The target is a YCII-related domain-containing protein from Pseudomonadota.

Target sequence: MFVVLLTYTKPMDAVEAVRGIHREFLDRLYQQDILLASGPQIPKTGGVLIARGGRSKDELMDILREDPFYIQDMATYNIIEFDPVKHHAAIKDLL

Starting antibody Fv, with VH and VL each numbered sequentially: VH: EVQLVQSGPELKKPGASVKVSCKASGYTFTNLYINWVRQAPGQGLEWMGWINTKGGRTTYADDFKGRFVFSLDTSVSTAYLQISSLKAEDTAVYYCERLAPERNWGQGTLVTVSS VL: DIQVTQSPSSLSASVGDRVTITCITSTDVDDGINWYQQKPGKVPKLLISGADTLHPGVPSRFSGSGSGTDFTLTISSLQPEDVATYYCLQDFGSPYTFGQGTKVEIK

A model of the two together, with the target as the first chain:
């Protein structure tokens, strides 16, 4: 599985101009069963994506290069791959 | 700077077609999303949908699925709205809007449909 | 589709009054509300993005607040040039949805 940490690199006005099309991009990843969850950090200094396994880190980054936030240089991306050796039973089939 | 210049007003009869253009200048056209927004006379704003200028992917609001078609000509940095089988209720100002990297509105195109 | 209900549909106030306009969404849109001002015969102008971010060049008497489903645009001291129709737009989920507008007039 992956945790993707986004850190904003532009003022919030600029980020917010792109955020609607960023969410549309995320909706496509949900439809492809790539993402499990996403949302803003608290405080809103960036975002977090939770992605399913089954791809390499490099394959996931290739997908994320199509994110409007990446294209418009609104955020940096830190991809953390981990093995979910312990998990809640409710998400067993989503890993 | 970045400008969105729309085609001039149109006067049409019911049943005709119209094609509104929205020309972008000053920016790389293929890195944009273009929104289309309708405003009937004396009425509020209606979001019609968008087109991704990189691959031409479209999304339409439900009321605009069918007779309304978004398209592109990337060689002249232009987005188009085509409306077929025009009805009197299509009389409105049609705006294009660029969302990023800087938000801009076109000046609007009045389409009048009357017999 | 996400429904957006704006209230009031119109209001009339005196110069210097505090004015509030409310926007309510049918589902949680986080902070995905933008506020636009439109003067007669003009293109809409962005005032507030992301519920509370003032767009550059917009007077500081305009402010936005809220998250989730309940949002407010506030004009702290109404000026004659603020006579316009105001719209909220949700851009959290496609299709995007405008509120029906609030016409603001001076008494």
């Amino acid at each position: 599985m992956f945790v993707v940490l986004l850190t904003y690199t532009k003022p919030m006005d600029a980020v917010e101009a792109v955020r609607g099309i960023h969410r549309e991009f995320l909706d496509r990843l949900y439809q492809q069963d790539i993402l499990l969850a996403s949302g803003p950090q608290i405080p809103k200094t960036g975002g977090v994506l939770i992605a399913r396994g089954g791809r390499s880190k490099d394959e996931l980054m290739d997908i994320l290069r199509e994110d409007p936030f990446y294209i418009q240089d609104m955020a940096t991306y830190n991809i953390i791959e981990f093995d979910p050796v312990k998990h809640h039973a409710a998400i067993k089939d989503l890993l | 700077e970045v400008q969105l210049v729309q085609s001039g007003p149109e006067l049409k009869k019911p049943g005709a077609s119209v094609k509104v253009s929205c020309k972008a200048s000053g920016y790389t056209f293929t890195n944009l999303y273009i929104n289309w927004v309708r405003q009937a006379p004396g009425q509020g704003l209606e979001w019609m949908g968008w087109i991704n200028t990189k691959g031409g992917r479209t999304t339409y609001a439900d009321d605009f699925k069918g007779r309304f078609v978004f398209s592109l000509d990337t060689s002249v940095s232009t987005a188009y709205l085509q409306i077929s089988s025009l009805k009197a209720e299509d009389t409105a100002v049609y705006y294009c809007e660029r969302l990023a990297p800087e938000r801009n509105w076109g000046q609007g195109t009045l389409v009048t449909v009357s017999s | 589709d996400i429904q957006v209900t704006q209230s009031p549909s119109s209001l009339s106030a005196s110069v210097g009054d505090r004015v509030t306009i409310t926007c309510i969404t049918s589902t949680d849109v986080d902070d995905g509300i933008n506020w636009y001002q439109q003067k007669p015969g003009k293109v809409p102008k962005l005032l507030i993005s992301g519920a509370d971010t003032l767009h550059p060049g917009v007077p500081s008497r305009f402010s936005g607040s809220g998250s989730g489903t309940d949002f407010t645009l506030t004009i702290s001291s109404l000026q004659p040039e603020d006579v316009a129709t105001y719209y909220c737009l949700q851009d959290f989920g496609s299709p995007y949805t405008f509120g029906q507008g609030t016409k603001v007039e001076i008494k």

All structures and binding effects described here are computed predictions, and none has been measured.

## Design 1: VL Asp91

Mutating VL Asp91 to Thr in CDR-L3 is predicted to weaken binding. The Asp only grazes target Glu16, Gly20 and Arg23, yet with Thr the antibody has no reliable placement. A negative charge near Arg23 may matter more than those light contacts suggest. The starting sequence remains the working design.

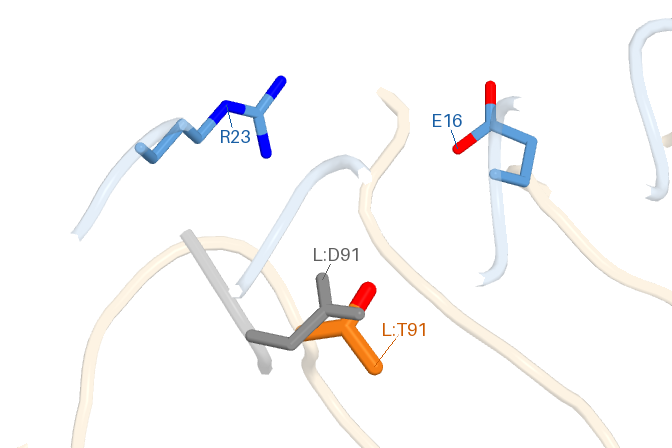
VL Asp91 to Thr near target Glu16 and Arg23, with the old side chain gray, the new one orange and target residues blue. Throughout, dashed lines are the polar contacts of just the one model drawn; only those that persist from model to model count as bonds in the text.

## Design 2: VL Gly32

With VL Gly32 to Phe in CDR-L1, the modelled interface deteriorates sharply. The Gly sits at the edge of contact with target Arg19 and Arg23, and the Phe variant has no dependable binding mode. There is probably no room for a ring here, or the loop needs glycine's backbone freedom. Gly stays.

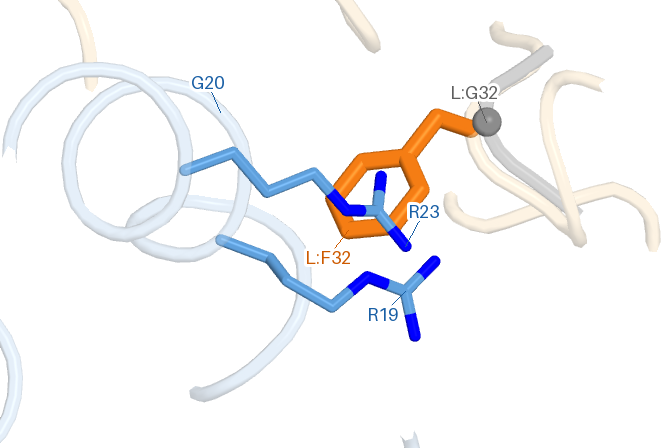
VL Gly32 to Phe, superimposed on the earlier pose, with target Arg19, Gly20 and Arg23.

## Design 3: VH Glu102 and VL Thr53

Combining VH Glu102 to Asp in CDR-H3 with VL Thr53 to Ile in CDR-L2 is predicted to destabilize the complex severely. VH Glu102 has no consistent target contact, while VL Thr53 rests against target Met12 and Asp13 and hydrogen-bonds to Glu16. Ile cannot make that bond, but the variant's placement is uncertain and either mutation could be responsible. Both are dropped.

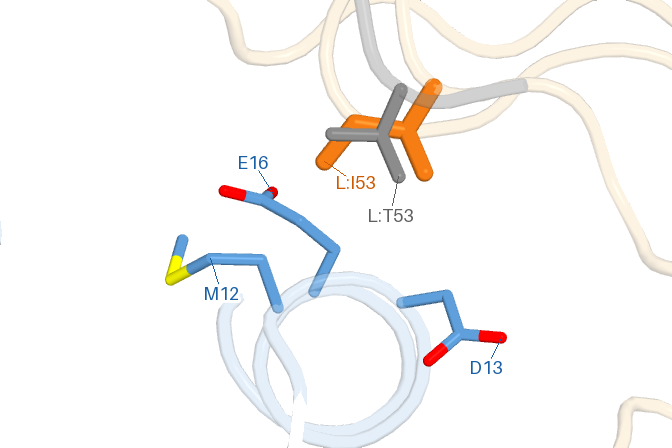
VL Thr53 to Ile beside target Met12, Asp13 and Glu16.

## Design 4: VL Gly32

The predicted effect of VL Gly32 to Asp is strongly negative. An acid near target Arg19 and Arg23 looks complementary, but no trustworthy pose emerges. Since both Phe and Asp fare badly, the likely requirement is glycine's small size or flexibility, which a suitable charge cannot replace. The working design is unchanged.

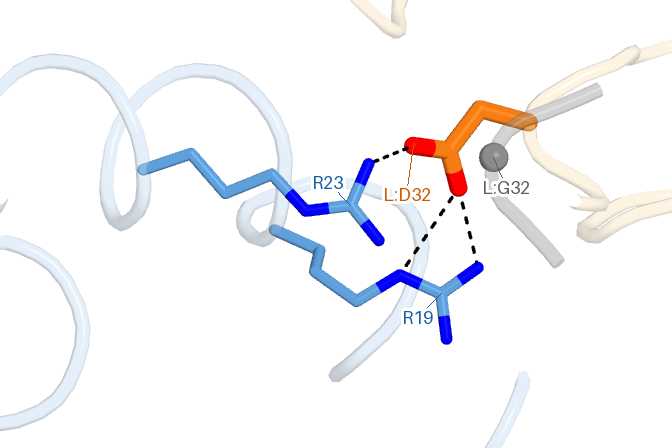
VL Gly32 to Asp near target Arg19 and Arg23.

## Design 5: VL Ser49 and VL Thr53

With VL Ser49 to Ala, in the framework next to CDR-L2, and VL Thr53 to Val, the modelled interface improves. Both original hydroxyls hydrogen-bond to target Glu16. Their replacements pack against it instead, and VL Val53 keeps the contacts with target Met12 and Asp13. Small nonpolar groups may suit this patch because hydrogen bonds to an exposed carboxylate compete with water and often gain little.

The surroundings shift too. VH Leu99 now meets target Ile21, VL Asp91 meets Gly20, and VH Arg103 moves its hydrogen bond from the target backbone at Glu16 to Ala17. Salt bridges from VL Asp30 to target Lys44 and from VL Asp31 to Arg19 disappear. Neither mutation can be credited alone, and both enter the working design.

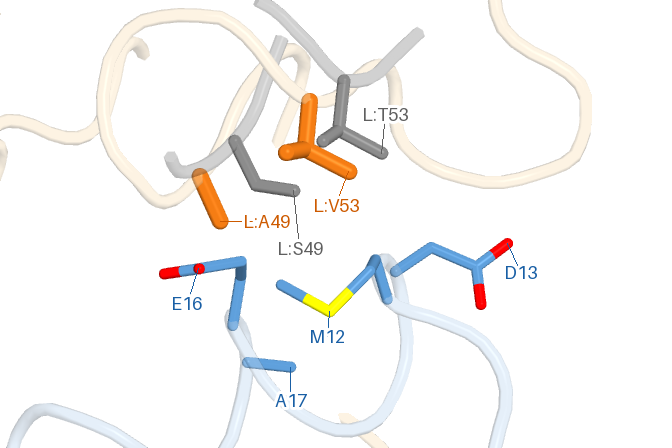
VL Ser49 to Ala and VL Thr53 to Val with target Met12, Asp13, Glu16 and Ala17.

## Design 6: VL Gly50

VL Gly50 to Asn in CDR-L2 is predicted to weaken binding greatly. The Gly just brushes target Glu16, and with Asn the complex cannot be modelled with confidence. An amide could in principle bond to that glutamate, but it may crowd the site or strain the turn. Gly is retained.

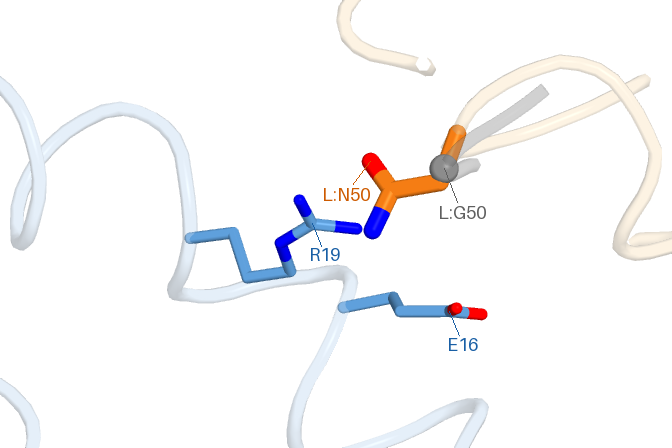
VL Gly50 to Asn near target Glu16 and Arg19.

## Design 7: VH Arg57 and VL Gly32

Pairing VH Arg57 to Asp in CDR-H2 with VL Gly32 to Asp has a large negative predicted effect, and the pose becomes unreliable. VH Arg57 forms a salt bridge with target Glu24 and lies against the like-charged Arg28, so Asp would swap which neighbor attracts and which repels. However, VL Gly32 to Asp is already very damaging alone, so this says little about VH position 57. Neither is kept.

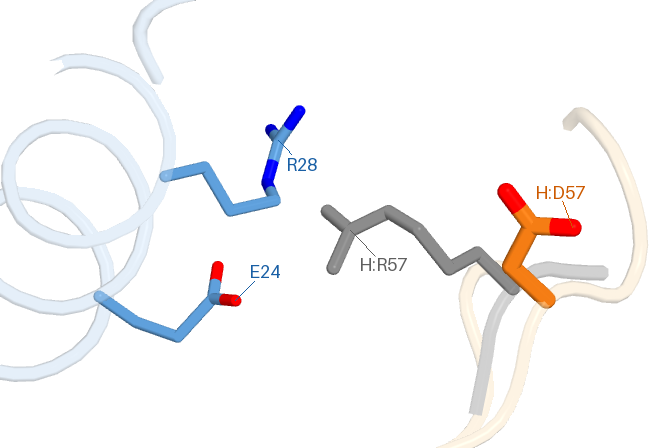
VH Arg57 to Asp, overlaid on the earlier pose, with target Glu24 and Arg28.

## Design 8: VH Tyr33

Changing VH Tyr33 to Asp in CDR-H1 makes the modelled interface deteriorate badly. The Tyr covers target Ile21, whereas the Asp variant finds no convincing arrangement. Asp probably offers too little nonpolar surface for the isoleucine and brings an unwelcome negative charge near target Glu24. Tyr stays.

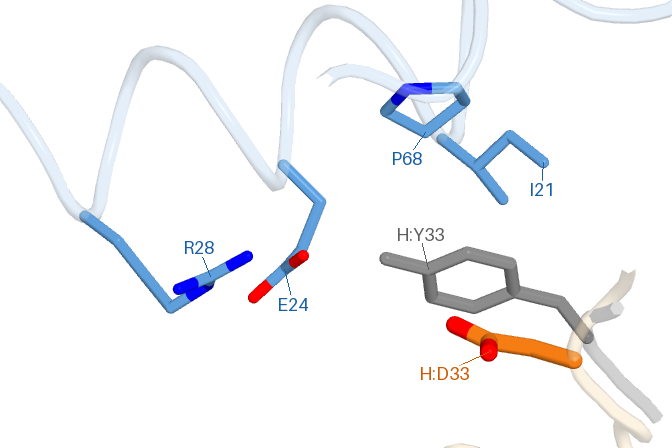
VH Tyr33 to Asp, placed on the earlier pose, with target Ile21, Glu24, Arg28 and Pro68.

## Design 9: VL Phe92

VL Phe92 to Leu in CDR-L3 is predicted to destabilize the complex substantially. The Phe lies against target Arg23, and with Leu the antibody's position is unresolved. Aromatic faces pair well with arginine through stacking and cation–π attraction, so hydrophobicity alone may be insufficient. The working design keeps Phe.

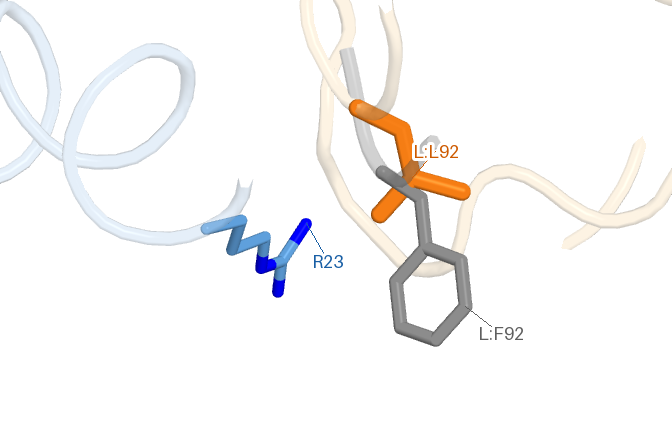
VL Phe92 to Leu beside target Arg23.

## Design 10: VH Pro101

VH Pro101 to Ala in CDR-H3 is predicted to strengthen binding. The Pro packs against target Gln72, while the Ala touches Ala14 and makes a backbone hydrogen bond to Gln72. Neighboring VH Ala100 loses its own contact with Gln72. Removing the proline ring frees a backbone NH and may let the loop settle differently, a plausible benefit in this setting. The mutation is carried forward.

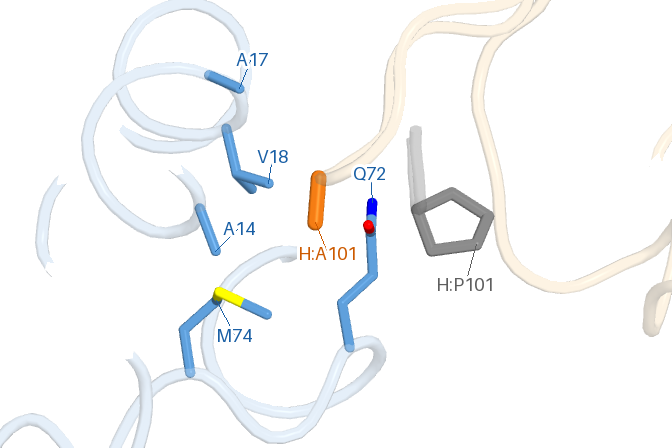
VH Pro101 to Ala among target Ala14, Ala17, Val18, Gln72 and Met74.

## Design 11: VH Asn31

For VH Asn31 to Ile in CDR-H1, the predicted effect is strongly negative. Both residues contact target Ile71, so the greasier side chain gains no new partner. Meanwhile, a hydrogen bond that VH Tyr33 makes to target Glu24 in the working design is lost. The substitution may disturb the loop, though the contacts hardly explain so large a penalty. Asn is kept.

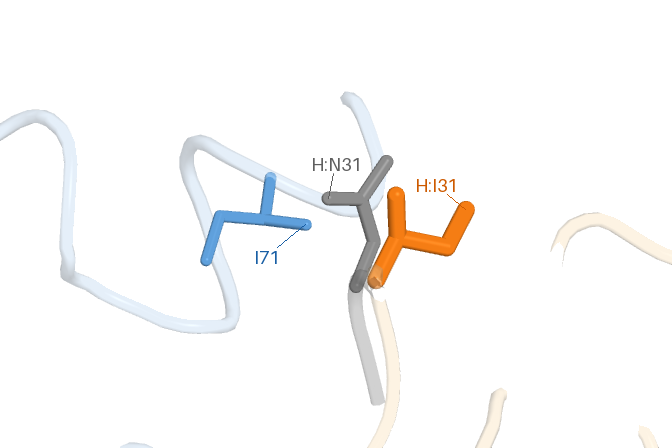
VH Asn31 to Ile next to target Ile71.

## Design 12: VL Tyr96

The mutation VL Tyr96 to Trp in CDR-L3 is predicted to stabilize the complex. The Tyr touches target Gly20 and hydrogen-bonds to the backbone of Gly20 and Ile21. Trp gives up those bonds and packs against both residues. Glycine leaves a flat patch on the target helix, and covering it with a broad indole seems worth more than the hydroxyl's bonds. Trp joins the working design.

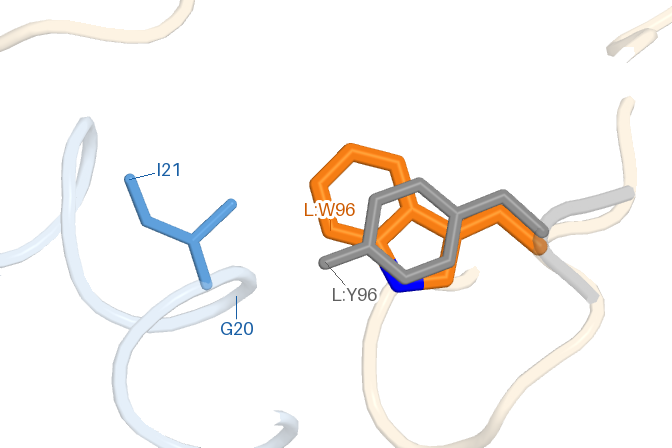
VL Tyr96 to Trp against target Gly20 and Ile21.

## Design 13: VH Leu99

With VH Leu99 to Arg in CDR-H3, the modelled interface deteriorates markedly. Arg still touches target Ile21 but lacks the Leu's backbone hydrogen bond to Gln72. VL Asp91 also loses the salt bridge it now makes with target Arg23.

New contacts from VH Lys54 to target Glu66 and VH Arg103 to Ala17, plus a salt bridge from VL Asp30 to Arg23, do not compensate. A charged group is probably costly at this nonpolar spot, so Leu remains.

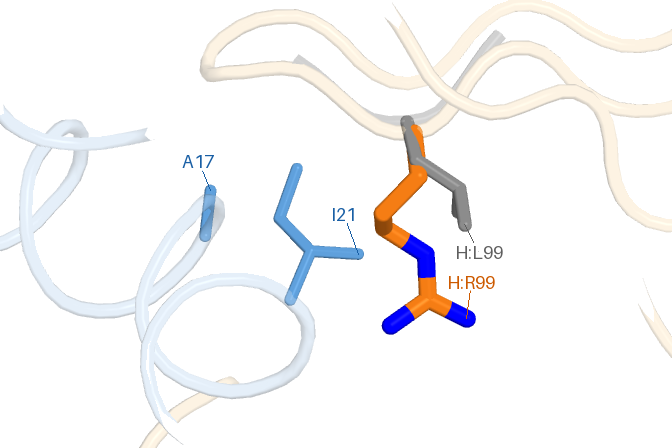
VH Leu99 to Arg near target Ala17 and Ile21.

## Design 14: VL His55 and VL Asp91

Together, VL His55 to Gly in CDR-L2 and VL Asp91 to Glu leave predicted binding essentially unchanged. By now the His only skims target Asp13 and Ala17, and Gly still skims Asp13. VL Asp91 packs against target Gly20 and pairs with Arg23, while Glu barely reaches either, but VL Asp30 picks up a salt bridge to Arg23. Keeping acids around that arginine may be what counts, although the two mutations could also offset each other. Neither is adopted.

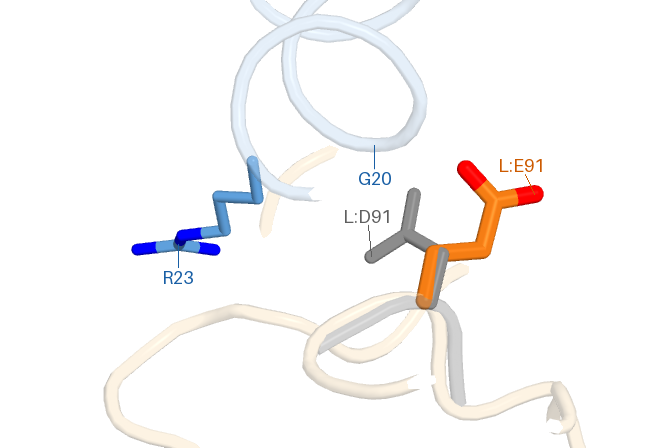
VL Asp91 to Glu near target Gly20 and Arg23.

## Design 15: VH Tyr33

VH Tyr33 to Arg is predicted to weaken binding. The Arg maintains contact with target Ile21 and replaces the hydrogen bond to Glu24 with a salt bridge, but it also comes close to the positive Arg28. With both Asp and Arg disfavored, a neutral ring that covers Ile21 and bonds to Glu24 appears to suit this mixed surface better. The working design retains Tyr.

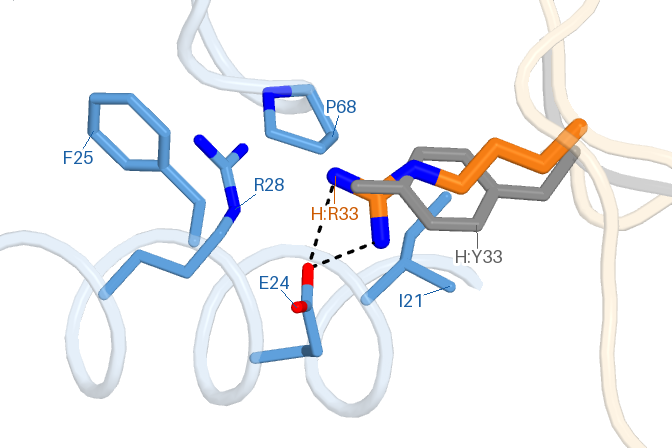
VH Tyr33 to Arg with target Ile21, Glu24, Phe25, Arg28 and Pro68.

## Design 16: VH Leu32

The predicted effect of VH Leu32 to Phe in CDR-H1 is neutral. Both side chains rest against target Gln72, and the ring reaches no additional partner. The position seems to accept extra bulk without profiting from it, and Leu stays.

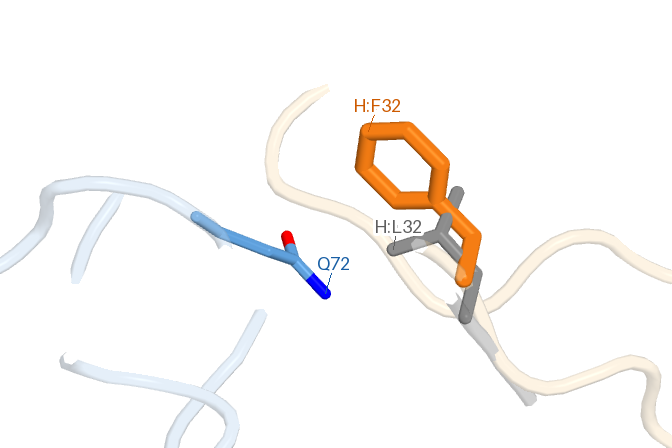
VH Leu32 to Phe beside target Gln72.

## Design 17: VH Ala101

Reverting VH Ala101 to Pro makes little difference to the modelled interface. Pro packs against target Ala14, Val18, Gln72 and Met74, but the backbone hydrogen bonds to Gln72 from VH positions 99 and 101 both vanish. Wider packing may balance those losses. Alanine's earlier advantage therefore looks dependent on context, as VL Trp96 is now present, or less firm than it first seems. Ala stays in the working design.

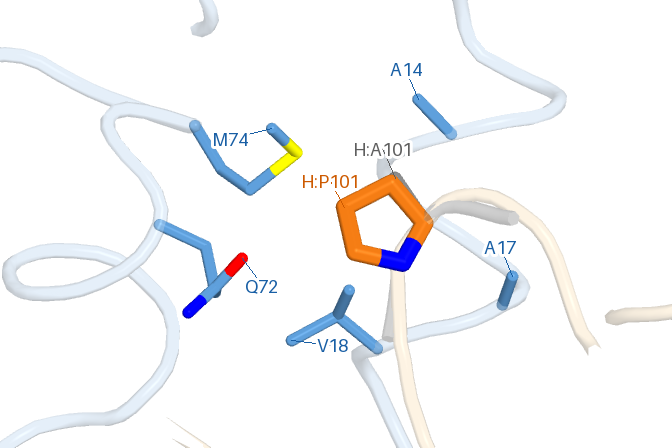
VH Ala101 to Pro among target Ala14, Ala17, Val18, Gln72 and Met74.

## Design 18: VH Asn31 and VH Ala101

Introducing VH Asn31 to Leu along with VH Ala101 to Tyr is predicted to destabilize the complex. The Leu contacts target Ile71 as Asn does. The Tyr keeps the Ala14 contact and the backbone bond to Gln72 and also reaches target Met74, but VH Leu99 loses its bond to Gln72. The result resembles the penalty for Ile at VH position 31, although the bulky Tyr could equally be responsible. Both mutations are discarded.

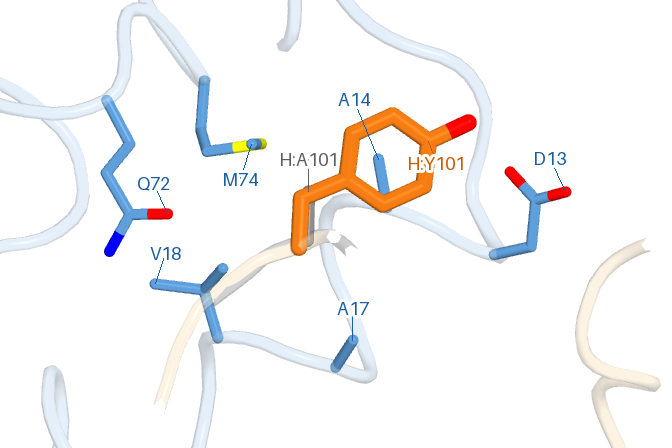
VH Ala101 to Tyr with target Asp13, Ala14, Ala17, Val18, Gln72 and Met74.

## The final design and the target's preferences

The best overall is design 12, carrying VH Pro101 to Ala, VL Ser49 to Ala, VL Thr53 to Val and VL Tyr96 to Trp. Its interface is confidently modelled, and it is predicted to bind far better than the starting antibody.

Final sequence: VH: EVQLVQSGPELKKPGASVKVSCKASGYTFTNLYINWVRQAPGQGLEWMGWINTKGGRTTYADDFKGRFVFSLDTSVSTAYLQISSLKAEDTAVYYCERLAAERNWGQGTLVTVSS VL: DIQVTQSPSSLSASVGDRVTITCITSTDVDDGINWYQQKPGKVPKLLIAGADVLHPGVPSRFSGSGSGTDFTLTISSLQPEDVATYYCLQDFGSPWTFGQGTKVEIK

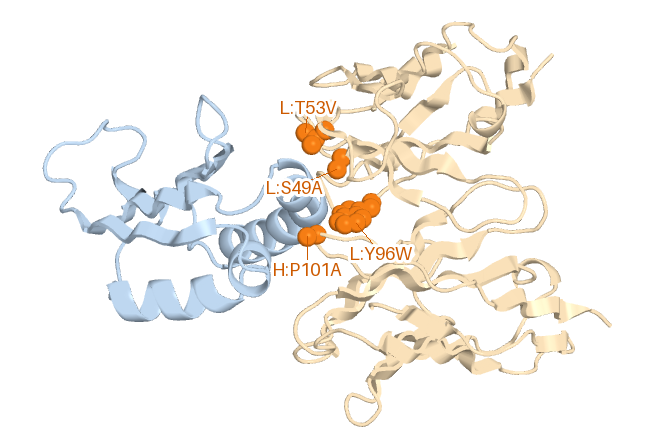
The whole final complex, with the target pale blue, the antibody pale orange and side chains that differ from the start as orange spheres.

The predictions favor covering target Gly20 and Ile21 with large, uncharged side chains: VL Trp96, VH Leu99 and VH Tyr33. Target Arg23 is best served by the aromatic VL Phe92 and nearby acids, with VL Asp91 and VL Asp31 forming salt bridges and the latter also reaching target Lys44. Target Glu24 takes a hydrogen bond from VH Tyr33, packing from VH Trp50 and a salt bridge from VH Arg57, though the last two are not tested in isolation.

Around target Met12, Asp13 and Glu16, the small nonpolar pair VL Ala49 and VL Val53 is preferred to the original hydroxyls. Target Gln72 accepts backbone hydrogen bonds from CDR-H3, where a compact residue at VH position 101 works well, and Asn is the favored residue at VH position 31, beside target Ile71.

The predictions argue against adding side chains at VL Gly32 or VL Gly50, placing charges at VH positions 33 or 99, using branched hydrophobics at VH position 31, and removing the acid at VL position 91 or the ring at VL position 92.